User: The target is an RNA methyltransferase from Bacteroidota, possibly just one domain of it.

Target sequence: MAYNENTVQRIRGFLQHTGMDFYEKEMFRGICFMVDDKMCCAAHIDKASGANYLLCRIGDEAYAGALEKDYVIPMEFTGKSMKGYVYVIEDGFRSAKDLAYWLQLCVDFNPFAKRSKRK

Starting nanobody, numbered sequentially along the chain: QVQLQESGGGLVQAGGSLRLSCAASGNLSGVVMSGWYRQAPGKEREFVASILSGGDTVYADSVKGRFTISRDNAKNTVYLQMNSLKPEDTAVYYCAVKELVVIGGVPIRRYWGQGTQVTVSS

This is the structural model for those sequences.
């Protein structure tokens, strides 16, 4: 299984509570939450470690500050870091307060996120 | 386990330059980030710069354009080139490494060096 079901439910609940229009899409070894047809966040289980990750698209402005936190690592895709994207491991979003912090950063950045060119 | 040894600190006049080195040893295969932090007396430790495993670099706004982080993989050494130093850069500089631990139950570990003093006189 490429994602944690409980994490998906927690993200879904947060987005529903904020009144956001979103849909879910299976991609990048997990469940992506799409807002305004742009990736907002995702739930992912890391294959090598088995760790339960929250993938957050927070943009370049928040990126440096996020990476300095204890439970945050850079997101790599094909061996390269994706600027503006971070993984948060489960200890970093275990509480409702911590999860809300990360999801709010994602929601706040989403209007500024660049749309994908895919169809 | 990762061991870190800093060097290159010292006293320098404002406008001068220093290069800090952080030699790493032990099992480095899980390292996802290496970086530099600093702490001035009476202040909290603050982020300075990091280099990601893929080679990308990240800088605090206060040092952008003046400091450059780099890595020599053959020597397992990370460098911080500090140019145009200001008295405000005076601090103990710490090397730090984040390791993603695949086995052993703690997914991320952080290792710190002992610190090296940088003093910038006006």
């Amino acid at each position: 299984m490429a994602y944690n079901e409980n994490t998906v439910q927690r993200i879904r609940g947060f987005l529903q509570h904020t009144g956001m229009d979103f849909y879910e899409k299976e991609m990048f070894r997990g469940i992506c939450f799409m807002v305004d047809d742009k990736m907002c966040c995702a739930a992912h289980i890391d294959k090598a470690s088995g760790a339960n990750y929250l993938l957050c698209r927070i943009g370049d402005e928040a990126y440096a500050g996020a990476l300095e936190k204890d439970y945050v690592i850079p997101m790599e895709f094909t061996g390269k870091s994706m600027k503006g994207y971070v993984y948060v491991i489960e200890d970093g979003f275990r509480s409702a307060k911590d999860l809300a912090y990360w999801l709010q950063l994602c929601v706040d950045f989403n209007p500024f996120a660049k749309r994908s060119k895919r169809k | 386990q990762v061991q870190l040894q800093e060097s290159g600190g010292g006293l320098v006049q404002a406008g001068g330059s220093l290069r800090l080195s952080c030699a790493a040893s032990g099992n480095l295969s899980g390292v996802v980030m290496s970086g530099w932090y600093r702490q001035a007396p009476g202040k909290e430790r603050e982020f300075v710069a990091s280099i990601l495993s893929g080679g990308d670099t990240v800088y605090a706004d206060s040092v952008k354009g003046r400091f450059t982080i780099s890595r020599d993989n053959a020597k397992n050494t990370v460098y911080l080139q500090m140019n145009s130093l200001k008295p405000e850069d005076t601090a103990v500089y710490y090397c730090a490494v984040k390791e993603l631990v695949v086995i052993g139950g703690v997914p991320i570990r952080r290792y710190w060096g002992q610190g090296t003093q940088v003093t910038v006189s006006s």

Reply: All structures and binding outcomes here are computational estimates, and none has been measured.

User: What does Gly104Arg do in the nanobody's CDR3?

Reply: Predicted binding stays about the same. Gly104 has no consistent contact with the target, and the arginine only grazes target Ser49, apparently finding no useful partner for its charge. The starting design remains the running best.

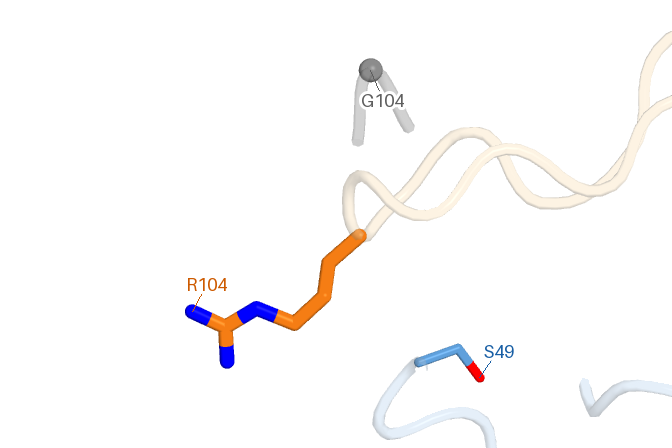
Gly104Arg near target Ser49, with the old binder overlaid on the new pose, the old residue in gray, the new one in orange and the target in blue. Only one of the repeated predictions is pictured each time, with dashes for its possible hydrogen bonds; the text goes by what most predictions agree on, which may be fewer bonds.

User: How about Lys98Arg, also in CDR3?

Reply: This mutant is expected to be a weaker binder. Lys98 hydrogen-bonds to the backbone of target Leu67, Lys69 and Val72, whereas the arginine mutant cannot be placed reliably on the target. The charge is unchanged, so the site probably suits lysine's compact ammonium tip better than a broad, flat guanidinium. Lys98 stays.

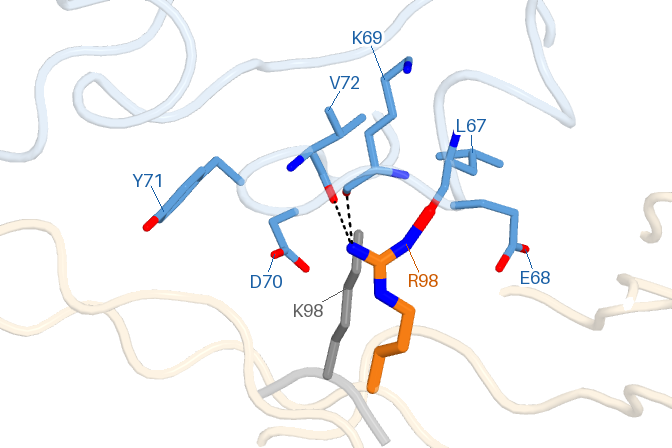
Lys98Arg beside the target stretch from Leu67 to Val72.

User: And Leu52Phe in CDR2?

Reply: It is predicted to destabilize the complex, so it is dropped. Leu52 rests against target Leu67 and Pro74, and with phenylalanine no dependable binding arrangement emerges. A rigid ring may be too bulky for that space.

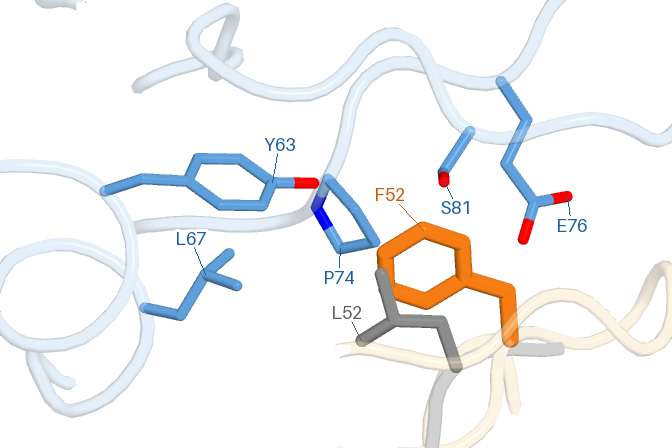
Leu52Phe with target Tyr63, Leu67, Pro74, Glu76 and Ser81.

User: What happens with Met33Phe in CDR1?

Reply: Weaker binding is expected, and Met33 is retained. The methionine lies against the same target pair, Leu67 and Pro74, while the mutant's placement is uncertain. A flexible chain can plausibly mold itself to this hydrophobic patch in a way that a ring cannot.

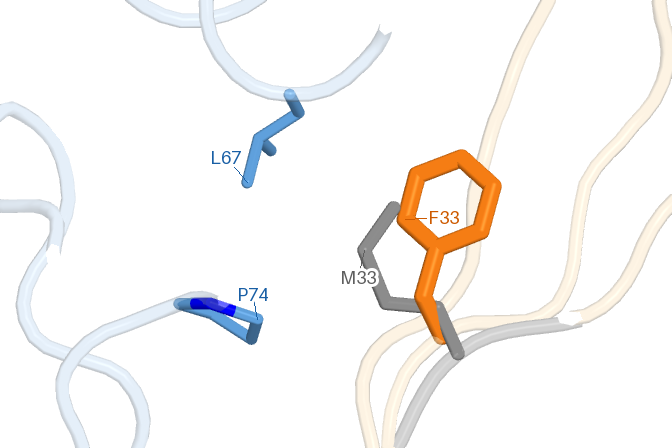
Met33Phe with target Leu67 and Pro74.

User: What about Val58Ile in CDR2?

Reply: This one is expected to be a stronger binder, and it becomes the running best. Val58 sits against Tyr63 and Ala64 on a target helix, and the isoleucine is modelled against Ala64. Its extra carbon may fill the space more snugly, though no new contact accounts for the gain.

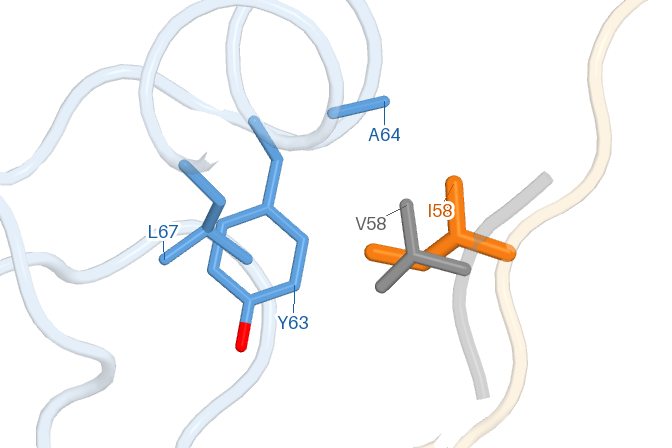
Val58Ile with target Tyr63, Ala64 and Leu67.

User: How does Leu52Gln fare?

Reply: The edit is predicted to destabilize the complex. Leucine's contact with target Leu67 is lost, while glutamine lies against Pro74 and hydrogen-bonds to Tyr63 and Ser81. In this setting, those bonds may not repay the cost of burying a polar amide and giving up a hydrophobic contact. The running best keeps Leu52.

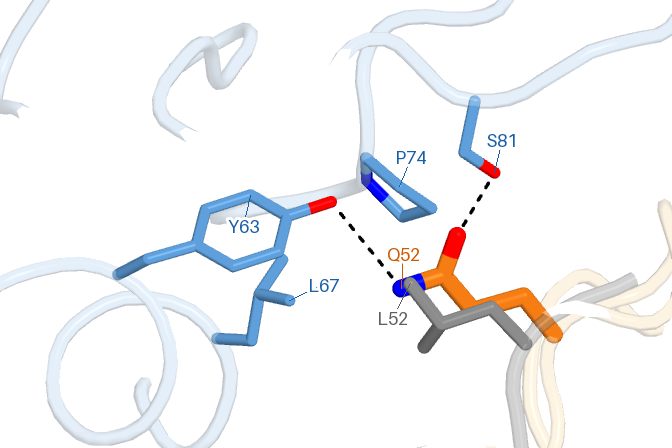
Leu52Gln with target Tyr63, Leu67, Pro74 and Ser81.

User: And Ser53Lys, next door in CDR2?

Reply: It makes no real difference to predicted binding. Ser53 hydrogen-bonds to target Glu76, which the lysine merely brushes without forming a salt bridge. General attraction between the opposite charges might offset the lost bond. The serine stays.

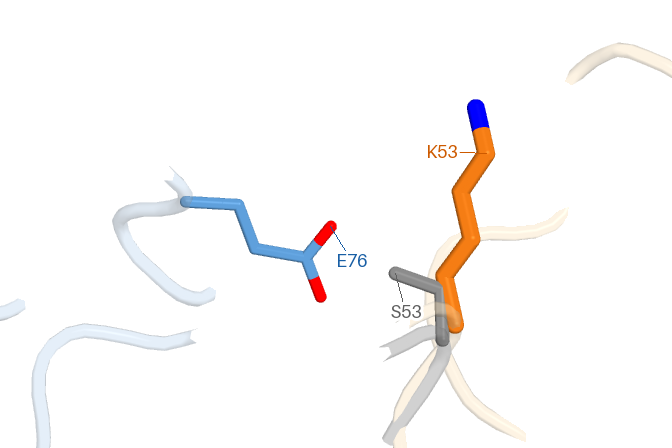
Ser53Lys with target Glu76.

User: What does Asp56Gly do in the same loop?

Reply: It is predicted to stabilize the complex and joins Val58Ile in the running best. Both aspartate and glycine make only a glancing contact with target Ser81, but their neighbors change: binder Leu52 now rests on Ser81, and the backbone of binder Gly54 hydrogen-bonds to it. Removing the side chain may let CDR2 settle closer to this target loop.

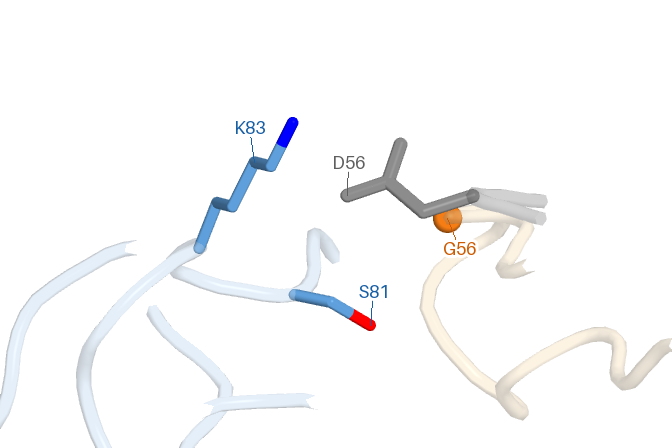
Asp56Gly with target Ser81 and Lys83.

User: What about Ile58Arg?

Reply: The mutant is expected to be a much weaker binder, so Ile58 stays. In the running best, isoleucine lies against both Tyr63 and Ala64 of the target, but arginine leaves no trustworthy model of the complex. A long, charged side chain is probably a poor match for this small nonpolar surface.

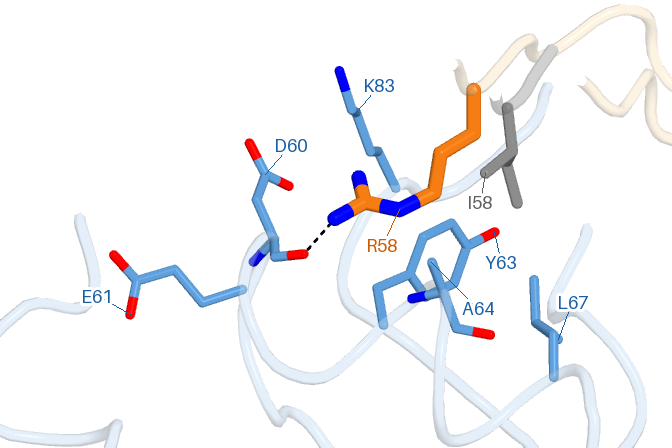
Ile58Arg with target Tyr63, Ala64, Leu67 and nearby charged residues.

User: How about Leu52Gln+Val102Thr, in CDR2 and CDR3?

Reply: Together they are predicted to stabilize the complex, and both enter the running best. Leu52 touches target Tyr63, Leu67, Pro74 and Ser81; glutamine keeps Pro74 and hydrogen-bonds to Tyr63 and Ser81. Val102 rests on target Ser49, which threonine only skims. Elsewhere, the binder's Gly56 backbone gains a hydrogen bond to Ser81, and its Pro107 meets target Tyr71.

Leu52Gln alone was unfavorable while position 56 was aspartate, so glycine there may let the glutamine fit into a polar network. Val102Thr could equally be responsible, and neither edit can be credited separately.

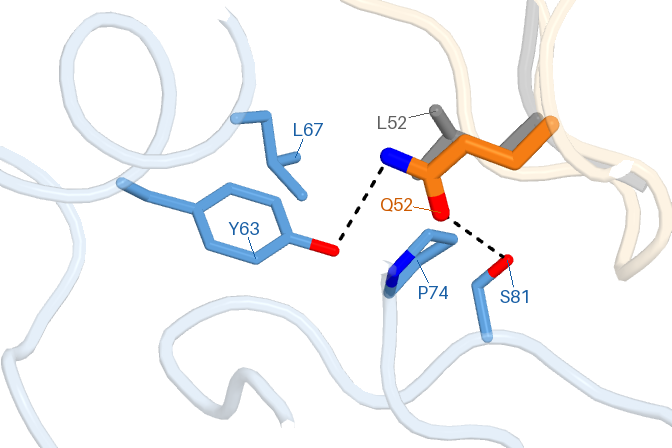
The Leu52Gln edit of the pair, with target Tyr63, Leu67, Pro74 and Ser81.

User: What does Ser29Phe do in CDR1?

Reply: Binding is predicted to be essentially unchanged, and the edit is not kept. Neither side chain holds a contact with the target, so the ring seems to have nothing to rest on. Binder Pro107 loses touch with target Tyr71, at no evident cost.

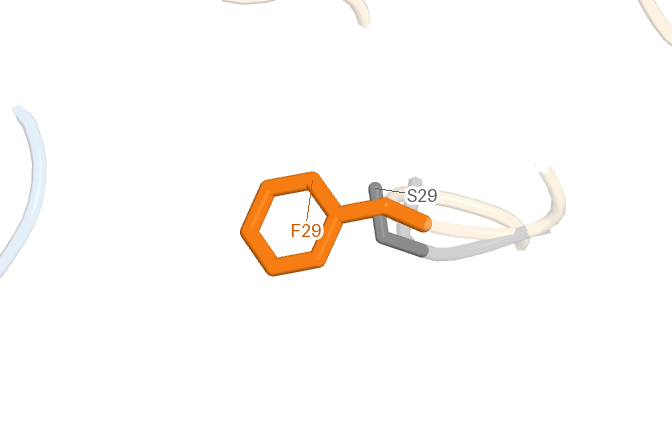
Ser29Phe, with no target residue close enough to draw.

User: And Gly55Val in CDR2?

Reply: It is predicted to destabilize the complex severely, so Gly55 stays. The glycine only just reaches target Ser81, yet with valine the nanobody has no reliable position on the target. A branched side chain could crowd the target loop or prevent a backbone turn that glycine adopts easily, disturbing the hydrogen bonds on either side.

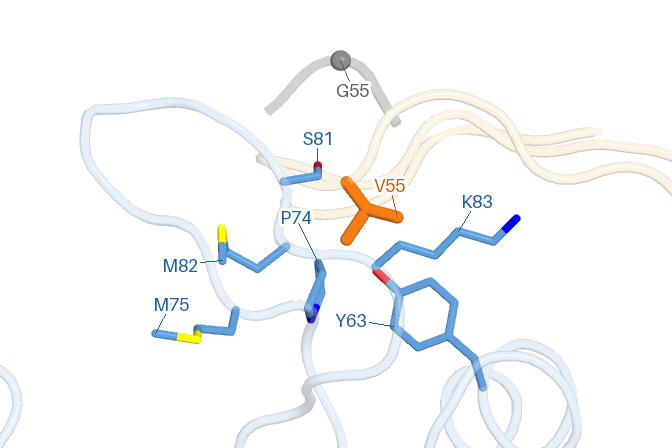
Gly55Val overlaid on the earlier design's pose, with target Tyr63, Pro74, Met75 and Ser81 to Lys83.

User: What happens with Val32Leu in CDR1?

Reply: A weaker binder is expected, and the valine is retained. Val32 covers Ile73 and Pro74 on a target strand, whereas leucine contacts only Ile73. The contact between binder Pro107 and target Tyr71 also disappears. Valine's shorter shape probably sits more neatly against the strand.

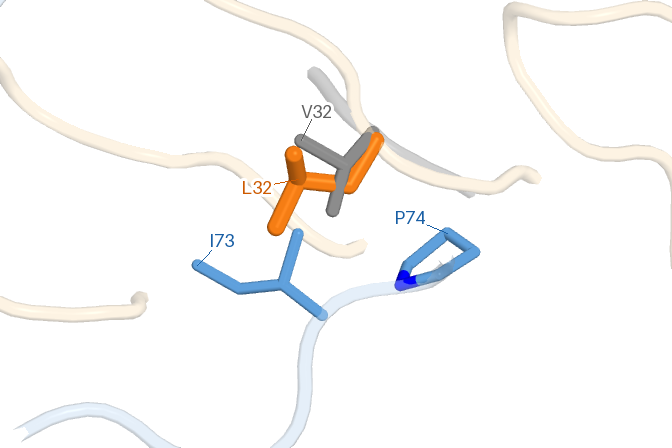
Val32Leu with target Ile73 and Pro74.

User: How does Ile58Ala fare?

Reply: This mutant is expected to be a far weaker binder and is set aside. Isoleucine bridges target Tyr63 and Ala64, while alanine yields no convincing bound arrangement, perhaps because a lone methyl leaves a gap. Taken with valine and arginine, this suggests that the position needs a medium-sized hydrophobic side chain.

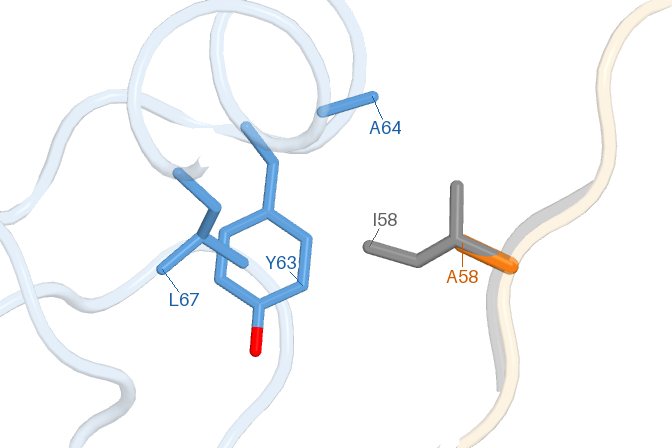
Ile58Ala overlaid on the earlier design's pose, with target Tyr63, Ala64 and Leu67.

User: What about Pro107Tyr in CDR3?

Reply: The complex is predicted to be more stable, making this mutant the running best. Pro107 lies against target Tyr71 and Ile89, while tyrosine only brushes Ile89. The new contacts come from binder Val106, which now rests on target Ala51 and Ile89. Releasing proline's backbone constraint may allow that shift, so the benefit need not come from the aromatic ring.

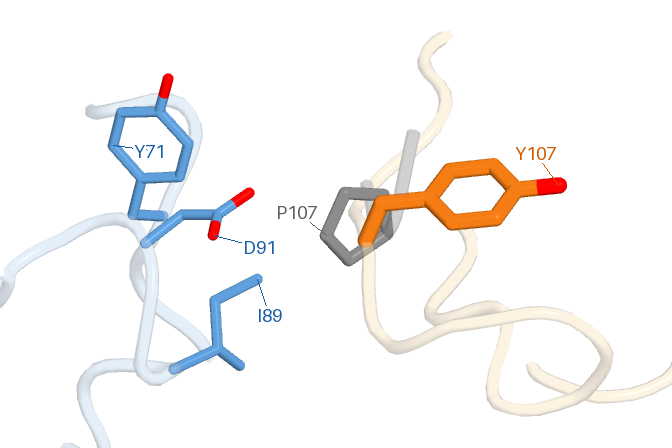
Pro107Tyr with target Tyr71, Ile89 and Asp91.

User: And its neighbor, Ile108Phe?

Reply: It is predicted to destabilize the complex sharply, so Ile108 stays. The isoleucine nestles among target Tyr71, Val72, Ile73 and Ile89, and with phenylalanine the binding mode becomes uncertain. This hydrophobic site probably has too little room for a ring.

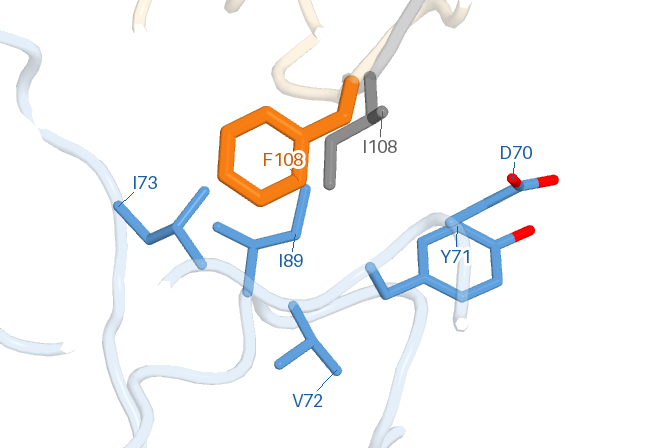
Ile108Phe with target Asp70 to Ile73 and Ile89.

User: What does Ser29Phe do now that Tyr107 is present?

Reply: Again, predicted binding hardly changes. Both serine and phenylalanine lack a lasting target contact, which suggests that the position lies outside the interface. The running best keeps Ser29.

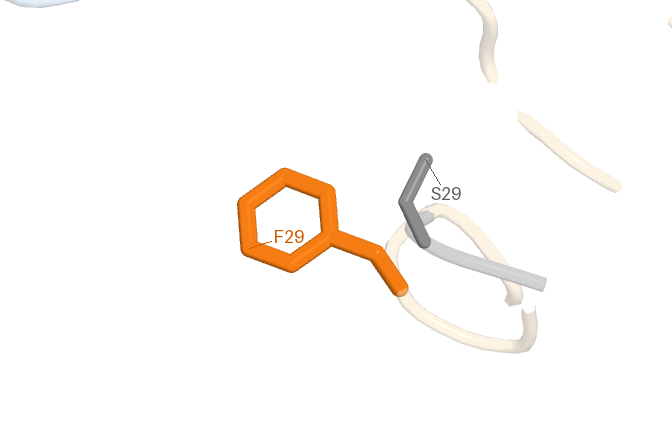
Ser29Phe in the Tyr107 background, with no target residue near enough to draw.

User: Which design is best overall, and what does this target want from a binder?

Reply: The best carries Leu52Gln+Asp56Gly+Val58Ile+Val102Thr+Pro107Tyr. It is expected to be a much stronger binder than the starting nanobody, and its interface is modelled with confidence.

Final sequence: QVQLQESGGGLVQAGGSLRLSCAASGNLSGVVMSGWYRQAPGKEREFVASIQSGGGTIYADSVKGRFTISRDNAKNTVYLQMNSLKPEDTAVYYCAVKELVTIGGVYIRRYWGQGTQVTVSS

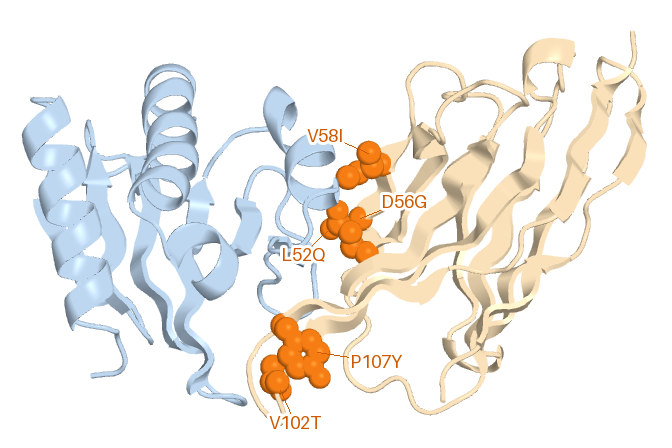
The whole final complex, with the target in pale blue, the binder in pale orange and the side chains that differ from the start as orange spheres.

The predictions favor closely fitting, nonaromatic hydrophobic side chains at the core: binder Val32 on target Ile73 and Pro74, Met33 on Leu67 and Pro74, Ile58 on Tyr63 and Ala64, and Ile108 among Tyr71, Val72, Ile73 and Ile89. Binder Val106 extends that surface to target Ala51 and Ile89 when tyrosine replaces proline at 107.

Among polar contacts, they favor binder Lys98 against the backbone of target Leu67, Lys69 and Val72. They also favor a glycine-rich CDR2 turn, with Gly54 and Gly56 bonding to target Ser81 through their backbones and Gly55 between them. Binder Gln52 bonds to target Tyr63 and Ser81, but is favored only in the company of Gly56 and Thr102. Binder Ser53 bonds to target Glu76, though lysine does about as well there. The framework's Tyr37 and Phe47 rest on target Glu68, with no alternatives tried.

The predictions argue against phenylalanine at binder positions 33, 52 and 108, leucine at 32, arginine at 98, valine at 55, and either alanine or arginine at 58. Added bulk at the outlying positions 29 and 104 brings no expected gain.